Tuning a helical minibinder against Cmr5

A lone methionine, flanked by the small side chains of an alanine and a glycine nearby, distinguishes the site considered here on the type III-B CRISPR module-associated protein Cmr5 from Thomasclavelia. The binder is a 67-residue miniprotein whose edits fall in two helices. Every structure and binding effect described here is predicted by computation, not measured.

Target sequence: MAKKRINKFLPIAYEGIVKSELTKDDKSEEDKLTKKYQAQIASFGAAVNMGSLLSAIAFFSNKGGADVKRQELMKLIYYIIKNGEVEYNKIKNNCLFKYVNDKESGKEDVKQEVLDAAIAIKLTLNLFIEDKGDA

Starting binder sequence: SPDEEKLDRLISAASNRTGEFLSLLAQLAASSSGKERADLQEQIAAVSKIVDEELAIIKQHYADVNN

A model of the two together, with the target as the first chain:
């Protein structure tokens, strides 16, 4: 069962996905791109579990892959954690890294908050695929 | 700013090393040879230590800039 925080994050994730353009207007390209982002956010969760939160964020905040912009996922997580109270287009690639690095000195919950946001993204991306797949 | 550019370069280095770490984990998951697995586990430990050291450098840089 999803946590209360994940459920709170779902509408914010939807708004962020629309603003971030993780999906495309062309339906065939949107499904392919959305599935790639779902795989990338799952890889982020694995990277956090196998390594550390900051190392995973560093990996995903840099250029890494050319086709899929990993940094968009990090921007989206930051947007969600800030409750959508920041302008999406002003979020820099390293905003999440700086935020987490600053918070880790004083908070144990930051890791779970980031993971909850990642789960909310993954669940919300299903809405962009499954609705179209039923049509 | 020079401080932000240095921070970006340090994060990029940690990112590249983390990519190496994840690649080694993927190779370990695909390996069935006991010798190959033991070699990969040693490499993973070494790379993991380097990632930790690189993150510590970033944290020190952050502390230096903010104080």
């Amino acid at each position: 069962m999803a946590k209360k925080r994940i459920n709170k994050f779902l509408p914010i994730a939807y708004e962020g996905i629309v603003k971030s353009e993780l999906t495309k207007d062309d339906k065939s390209e949107e499904d392919k791109l959305t599935k790639k982002y779902q795989a990338q956010i799952a890889s982020f969760g694995a990277a956090v579990n196998m390594g550390s939160l900051l190392s995973a964020i560093a990996f995903f905040s840099n250029k890494g892959g050319a086709d899929v912009k990993r940094q968009e996922l990090m921007k989206l997580i930051y947007y969600i954690i800030k409750n959508g109270e920041v302008e999406y287009n002003k979020i820099k690639n390293n905003c999440l890294f700086k935020y987490v690095n600053d918070k880790e000195s004083g908070k144990e919950d930051v890791k779970q908050e980031v993971l909850d946001a990642a789960i909310a993204i993954k669940l919300t991306l299903n809405l962009f695929i499954e609705d179209k797949g039923d049509a | 700013s020079p401080d932000e550019e240095k921070l970006d370069r340090l994060i990029s280095a940690a990112s590249n090393r983390t990519g190496e770490f994840l690649s080694l984990l993927a190779q370990l998951a695909a390996s069935s040879s006991g010798k190959e697995r033991a070699d990969l586990q040693e490499q993973i430990a070494a790379v993991s230590k380097i990632v930790d050291e690189e993150l510590a450098i970033i944290k020190q840089h952050y502390a230096d800039v903010n104080n």

Each variant is made from the best design so far, the incumbent, and compared with it. All edits are to the binder. The starting design cannot be placed reliably on Cmr5, so its contacts are unknown.

Variant 1. E4I, early in the first helix, is inferior by the score. Neither design has a dependable pose, so the cost could lie in losing a negative charge or in adding a branched hydrocarbon.

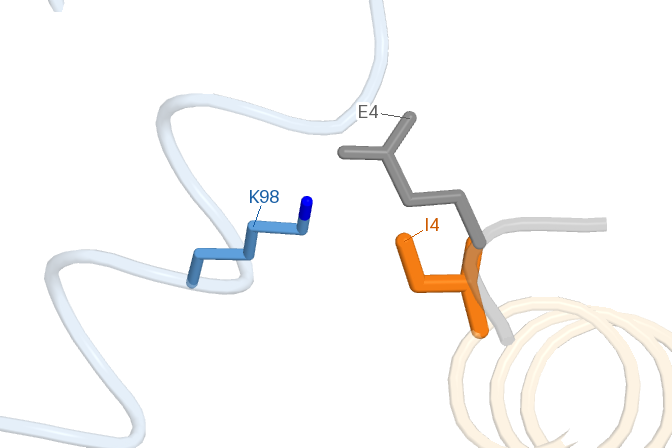
E4I near target K98, with the old side chain gray, the new one orange and target residues blue. These views use one predicted model apiece and draw its polar contacts as dashes; a bond that most other predictions lack is treated as absent in the text.

Variant 2. With K59W, in the second helix, computed binding goes down. A flexible, positive side chain becomes a bulky aromatic one, but the binder's placement is too uncertain to show why this hurts.

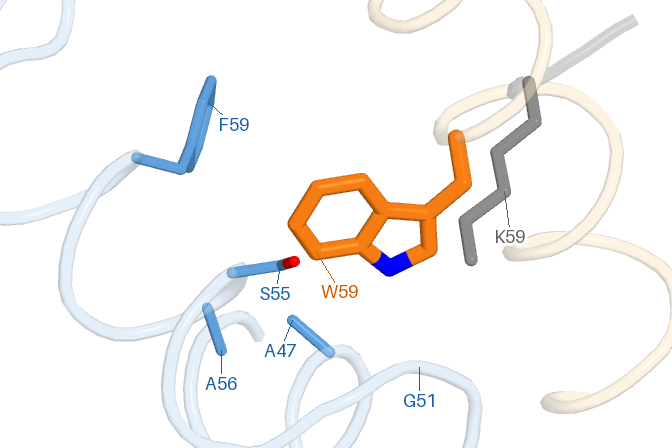
K59W with target A47, G51, S55, A56 and F59, the old binder overlaid on the new pose.

Variant 3. E4W is expected to reduce affinity, and the pose stays unresolved. Two differently shaped hydrophobic residues have now lost to glutamate, which suggests that its charge or polarity is useful here.

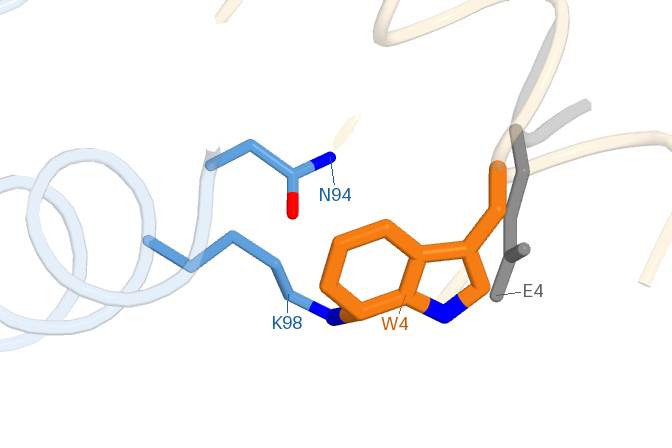
E4W beside target N94 and K98.

Variant 4. I11V, in the first helix, lowers computed binding. Valine keeps isoleucine's branching but is one carbon smaller. The position may need that extra nonpolar reach, though no reliable contacts confirm it.

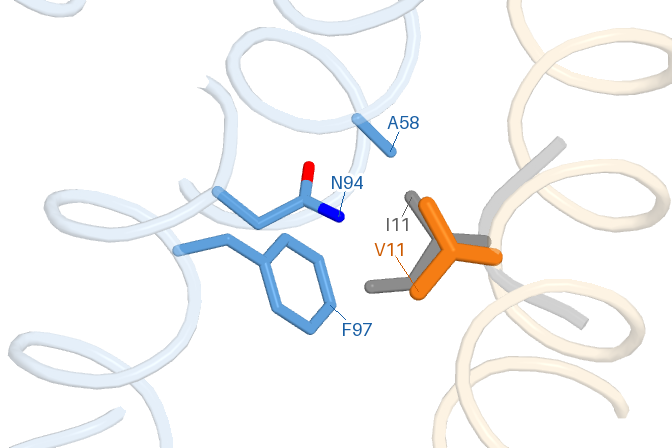
I11V among target A58, N94 and F97.

Variant 5. I58K+Y62I is inferior by the score. In the second helix, one hydrophobic residue becomes charged and an aromatic one becomes aliphatic. With both edits made together and no trustworthy pose, neither can take the blame alone.

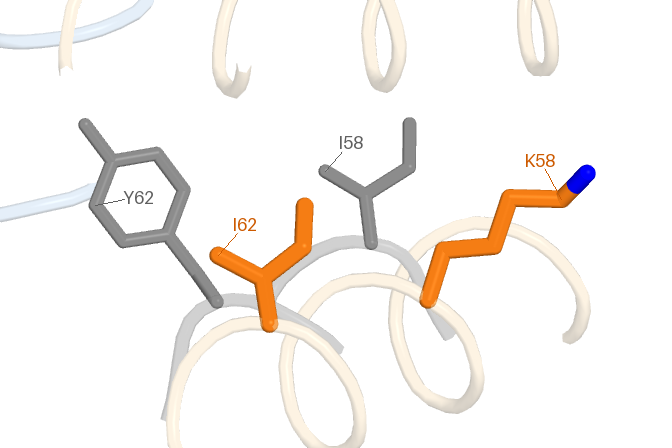
I58K+Y62I, the old binder overlaid on the new pose, with no target residue close enough to draw.

Variant 6. Computed binding falls with G19W. The smallest residue becomes the largest, midway along the first helix. Crowding is conceivable, but the models are too doubtful to establish it.

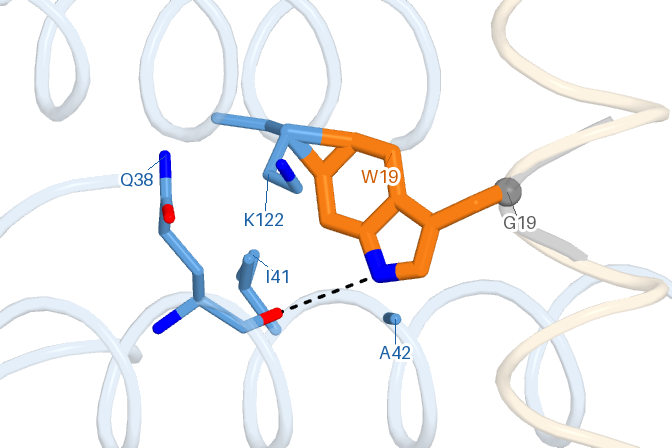
G19W with target Q38, I41, A42 and K122, the old binder overlaid on the new pose.

Variant 7. I11S+S15E is expected to reduce affinity. The first helix loses a hydrophobic side chain and gains a charge one turn away, still without a settled pose. The result fits a need for nonpolar bulk at position 11, although the glutamate could also be responsible.

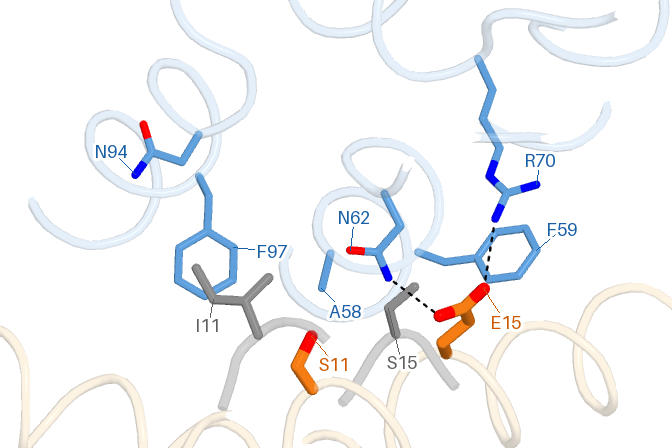
I11S+S15E with target A58, F59, N62, R70, N94 and F97.

Variant 8. S15F+L55M is inferior to the incumbent by the score. A small hydroxyl gives way to an aromatic ring in the first helix, and leucine to methionine in the second. The uncertain models cannot separate their effects.

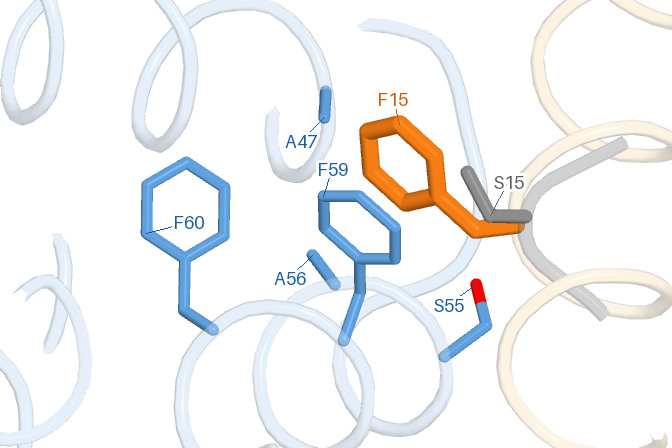
S15F with target A47, S55, A56, F59 and F60, the old binder overlaid on the new pose.

Variant 9. N16H leaves computed binding about the same and is not carried forward. Both side chains are polar and can form hydrogen bonds, which may explain why this first-helix position tolerates the swap. The pose remains undetermined.

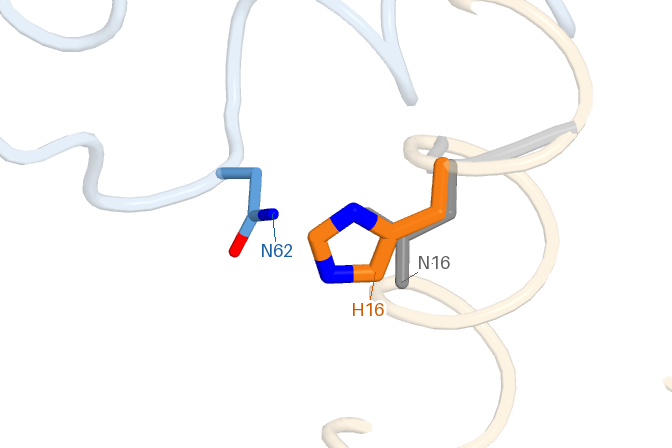
N16H beside target N62.

Variant 10. L22N sends computed binding down. Asparagine is close to leucine in size but polar and less favorable in a helix. Without a credible pose, poorer packing and a less stable first helix are both possible reasons.

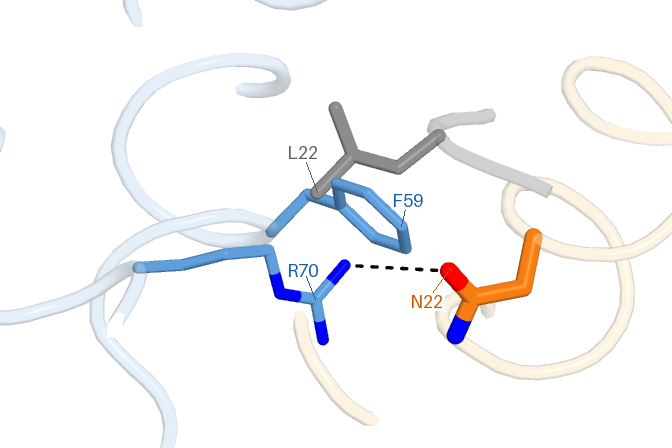
L22N with target F59 and R70, the old binder overlaid on the new pose.

Variant 11. D8L+A14S is expected to reduce affinity. The first helix loses a carboxylate at one position and helix-friendly alanine at another. No dependable contacts indicate which matters.

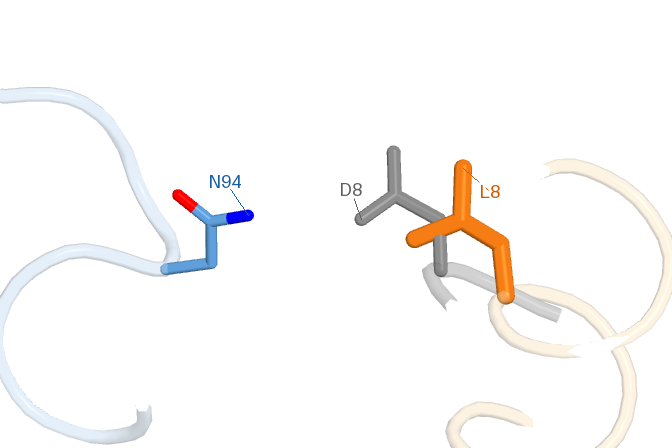
D8L beside target N94.

Variant 12. By the score, F21G is inferior. Glycine removes a broad aromatic surface and makes the first helix more flexible. Either could be costly, and neither design is placed well enough to tell.

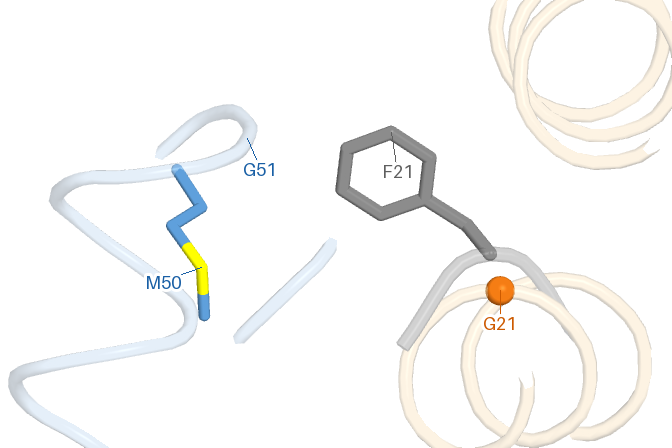
F21G near target M50 and G51.

Variant 13. L55M on its own lowers computed binding. Branched leucine may suit this second-helix position better than flexible methionine, though the pose is again unreliable. This edit could account for the loss in variant 8, so the effect of S15F remains unknown.

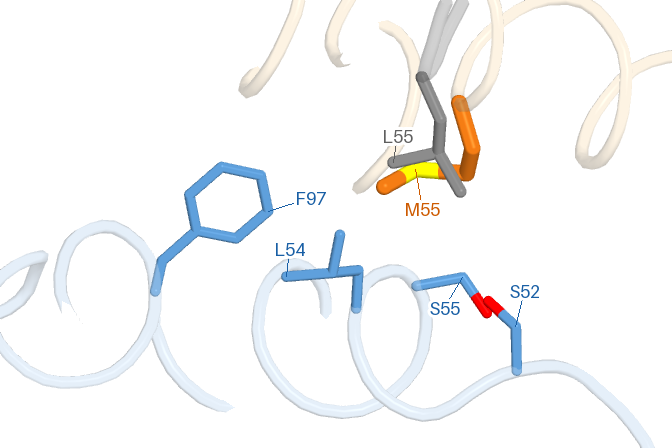
L55M among target S52, L54, S55 and F97.

Variant 14. L25H is expected to enhance affinity, and this variant becomes the incumbent. Where the leucine design had no reliable placement, the binder now has a defined pose, with H25 of the first helix resting against target M50. Histidine offers a flat ring with polar edges, which may suit a partly exposed spot beside methionine's sulfur-containing chain.

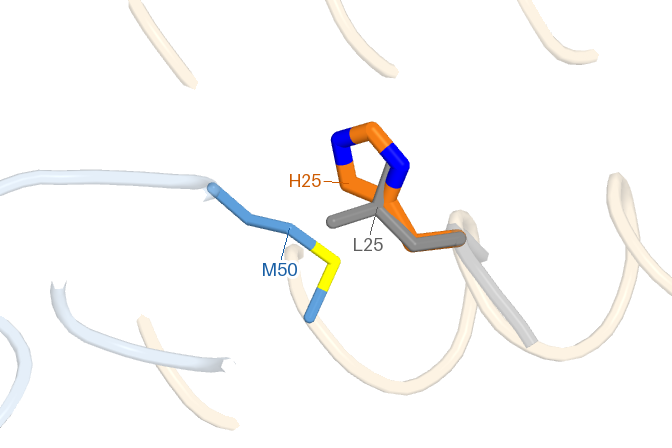
L25H beside target M50.

Variant 15. E54I+K59Q is superior by the score, and both second-helix edits join L25H in the incumbent. Position 54 makes no persistent target contact before or after. Binder K59 grazes target L54, N101 and E104, whereas Q59 only brushes N101, and binder L55 loses its packing against target S55. These contacts do not explain the gain, and neither edit is tested alone.

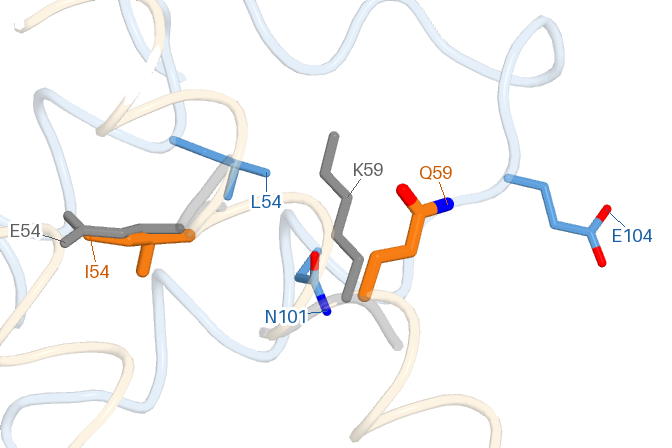
E54I+K59Q with target L54, N101 and E104.

Variant 16. With F21S, computed binding drops sharply. In the incumbent, binder F21 lies against target M50 and G51; with serine, the binder no longer has a reliable pose. Glycine's lack of a side chain probably lets a ring settle close to the target helix, in a space that serine cannot fill. The earlier loss with F21G fits this reading, and phenylalanine stays.

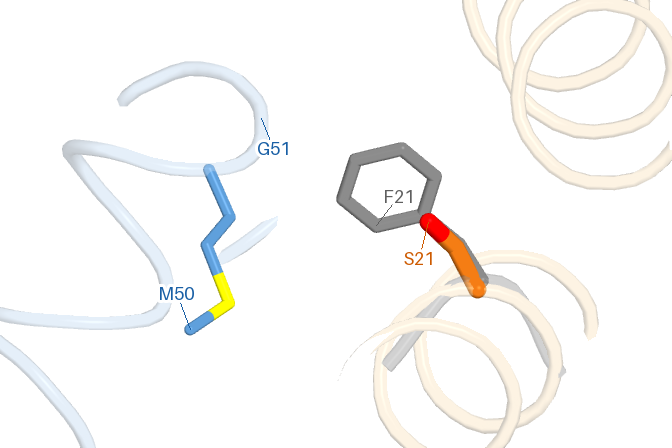
F21S near target M50 and G51.

Variant 17. Y62L raises computed binding by a large margin and is carried forward. Binder Y62, late in the second helix, touches target D102 and forms a hydrogen bond with it. L62 instead nestles against target K98 and N101, while binder L55 regains its contact with target S55. The smaller leucine may fit along the hydrocarbon part of the lysine and let the helix seat better, outweighing a hydrogen bond for which water can compete.

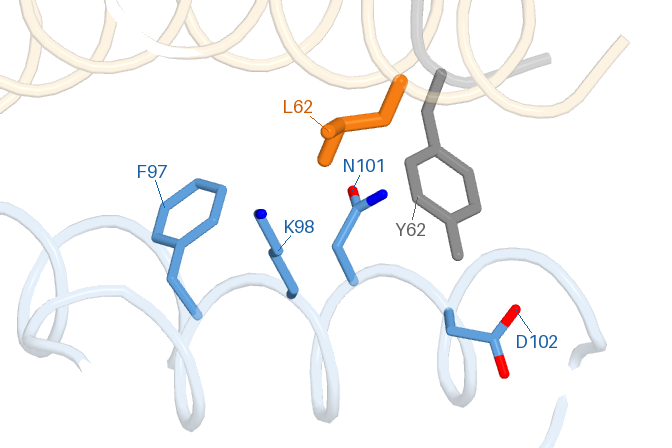
Y62L with target F97, K98, N101 and D102.

The best design overall is variant 17, which carries L25H+E54I+K59Q+Y62L. It is far superior to the start by the score, and its interface is predicted with confidence.

Final binder sequence: SPDEEKLDRLISAASNRTGEFLSLHAQLAASSSGKERADLQEQIAAVSKIVDEILAIIQQHLADVNN

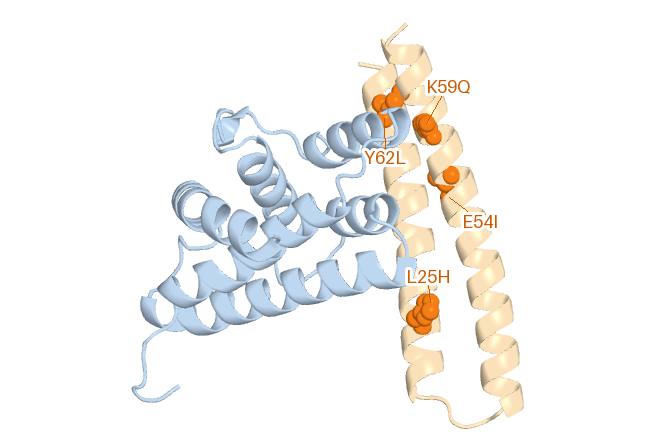
The whole final complex, with the target pale blue, the binder pale orange and side chains that differ from the start as orange spheres.

The predictions favor a largely nonpolar stripe along the binder's first helix. At one end they favor rings, with binder F21 over target M50 and G51 and binder H25 against M50. Nearby, binder L22 meets target A47 and F59, and binder T18 meets target S55 and F59. Binder I11 reaches target A58, N94 and F97, while binder L7 lies against target K98. In hindsight, this packing offers a likely reason for the losses with I11V and L22N.

Polar side chains complete that face. Binder E4 forms a salt bridge with target K98, which neither isoleucine nor tryptophan could supply. Binder D8 forms a hydrogen bond with target N94, and binder S15 does so with target N62 and the backbone of A58 and F59. The model thus supports an acid at position 4 and short hydrogen-bonding residues at 8 and 15, although those two are never edited alone.

On the second helix, the predictions favor aliphatic side chains: binder L55 against target L54, S55 and F97, binder I58 against target F97, and binder L62 against target K98 and N101. Binder Q59 adds a hydrogen bond to target S105 in the final model, but its benefit cannot be separated from that of I54.

The predictions argue against shrinking binder positions 11 or 21, making 22 polar, trading the charge at 4 for a hydrophobic group, or putting methionine at 55. Size alone is no guide either: tryptophan at 19 or 59 lowers computed binding, and at 62 the predictions strongly prefer compact leucine to tyrosine.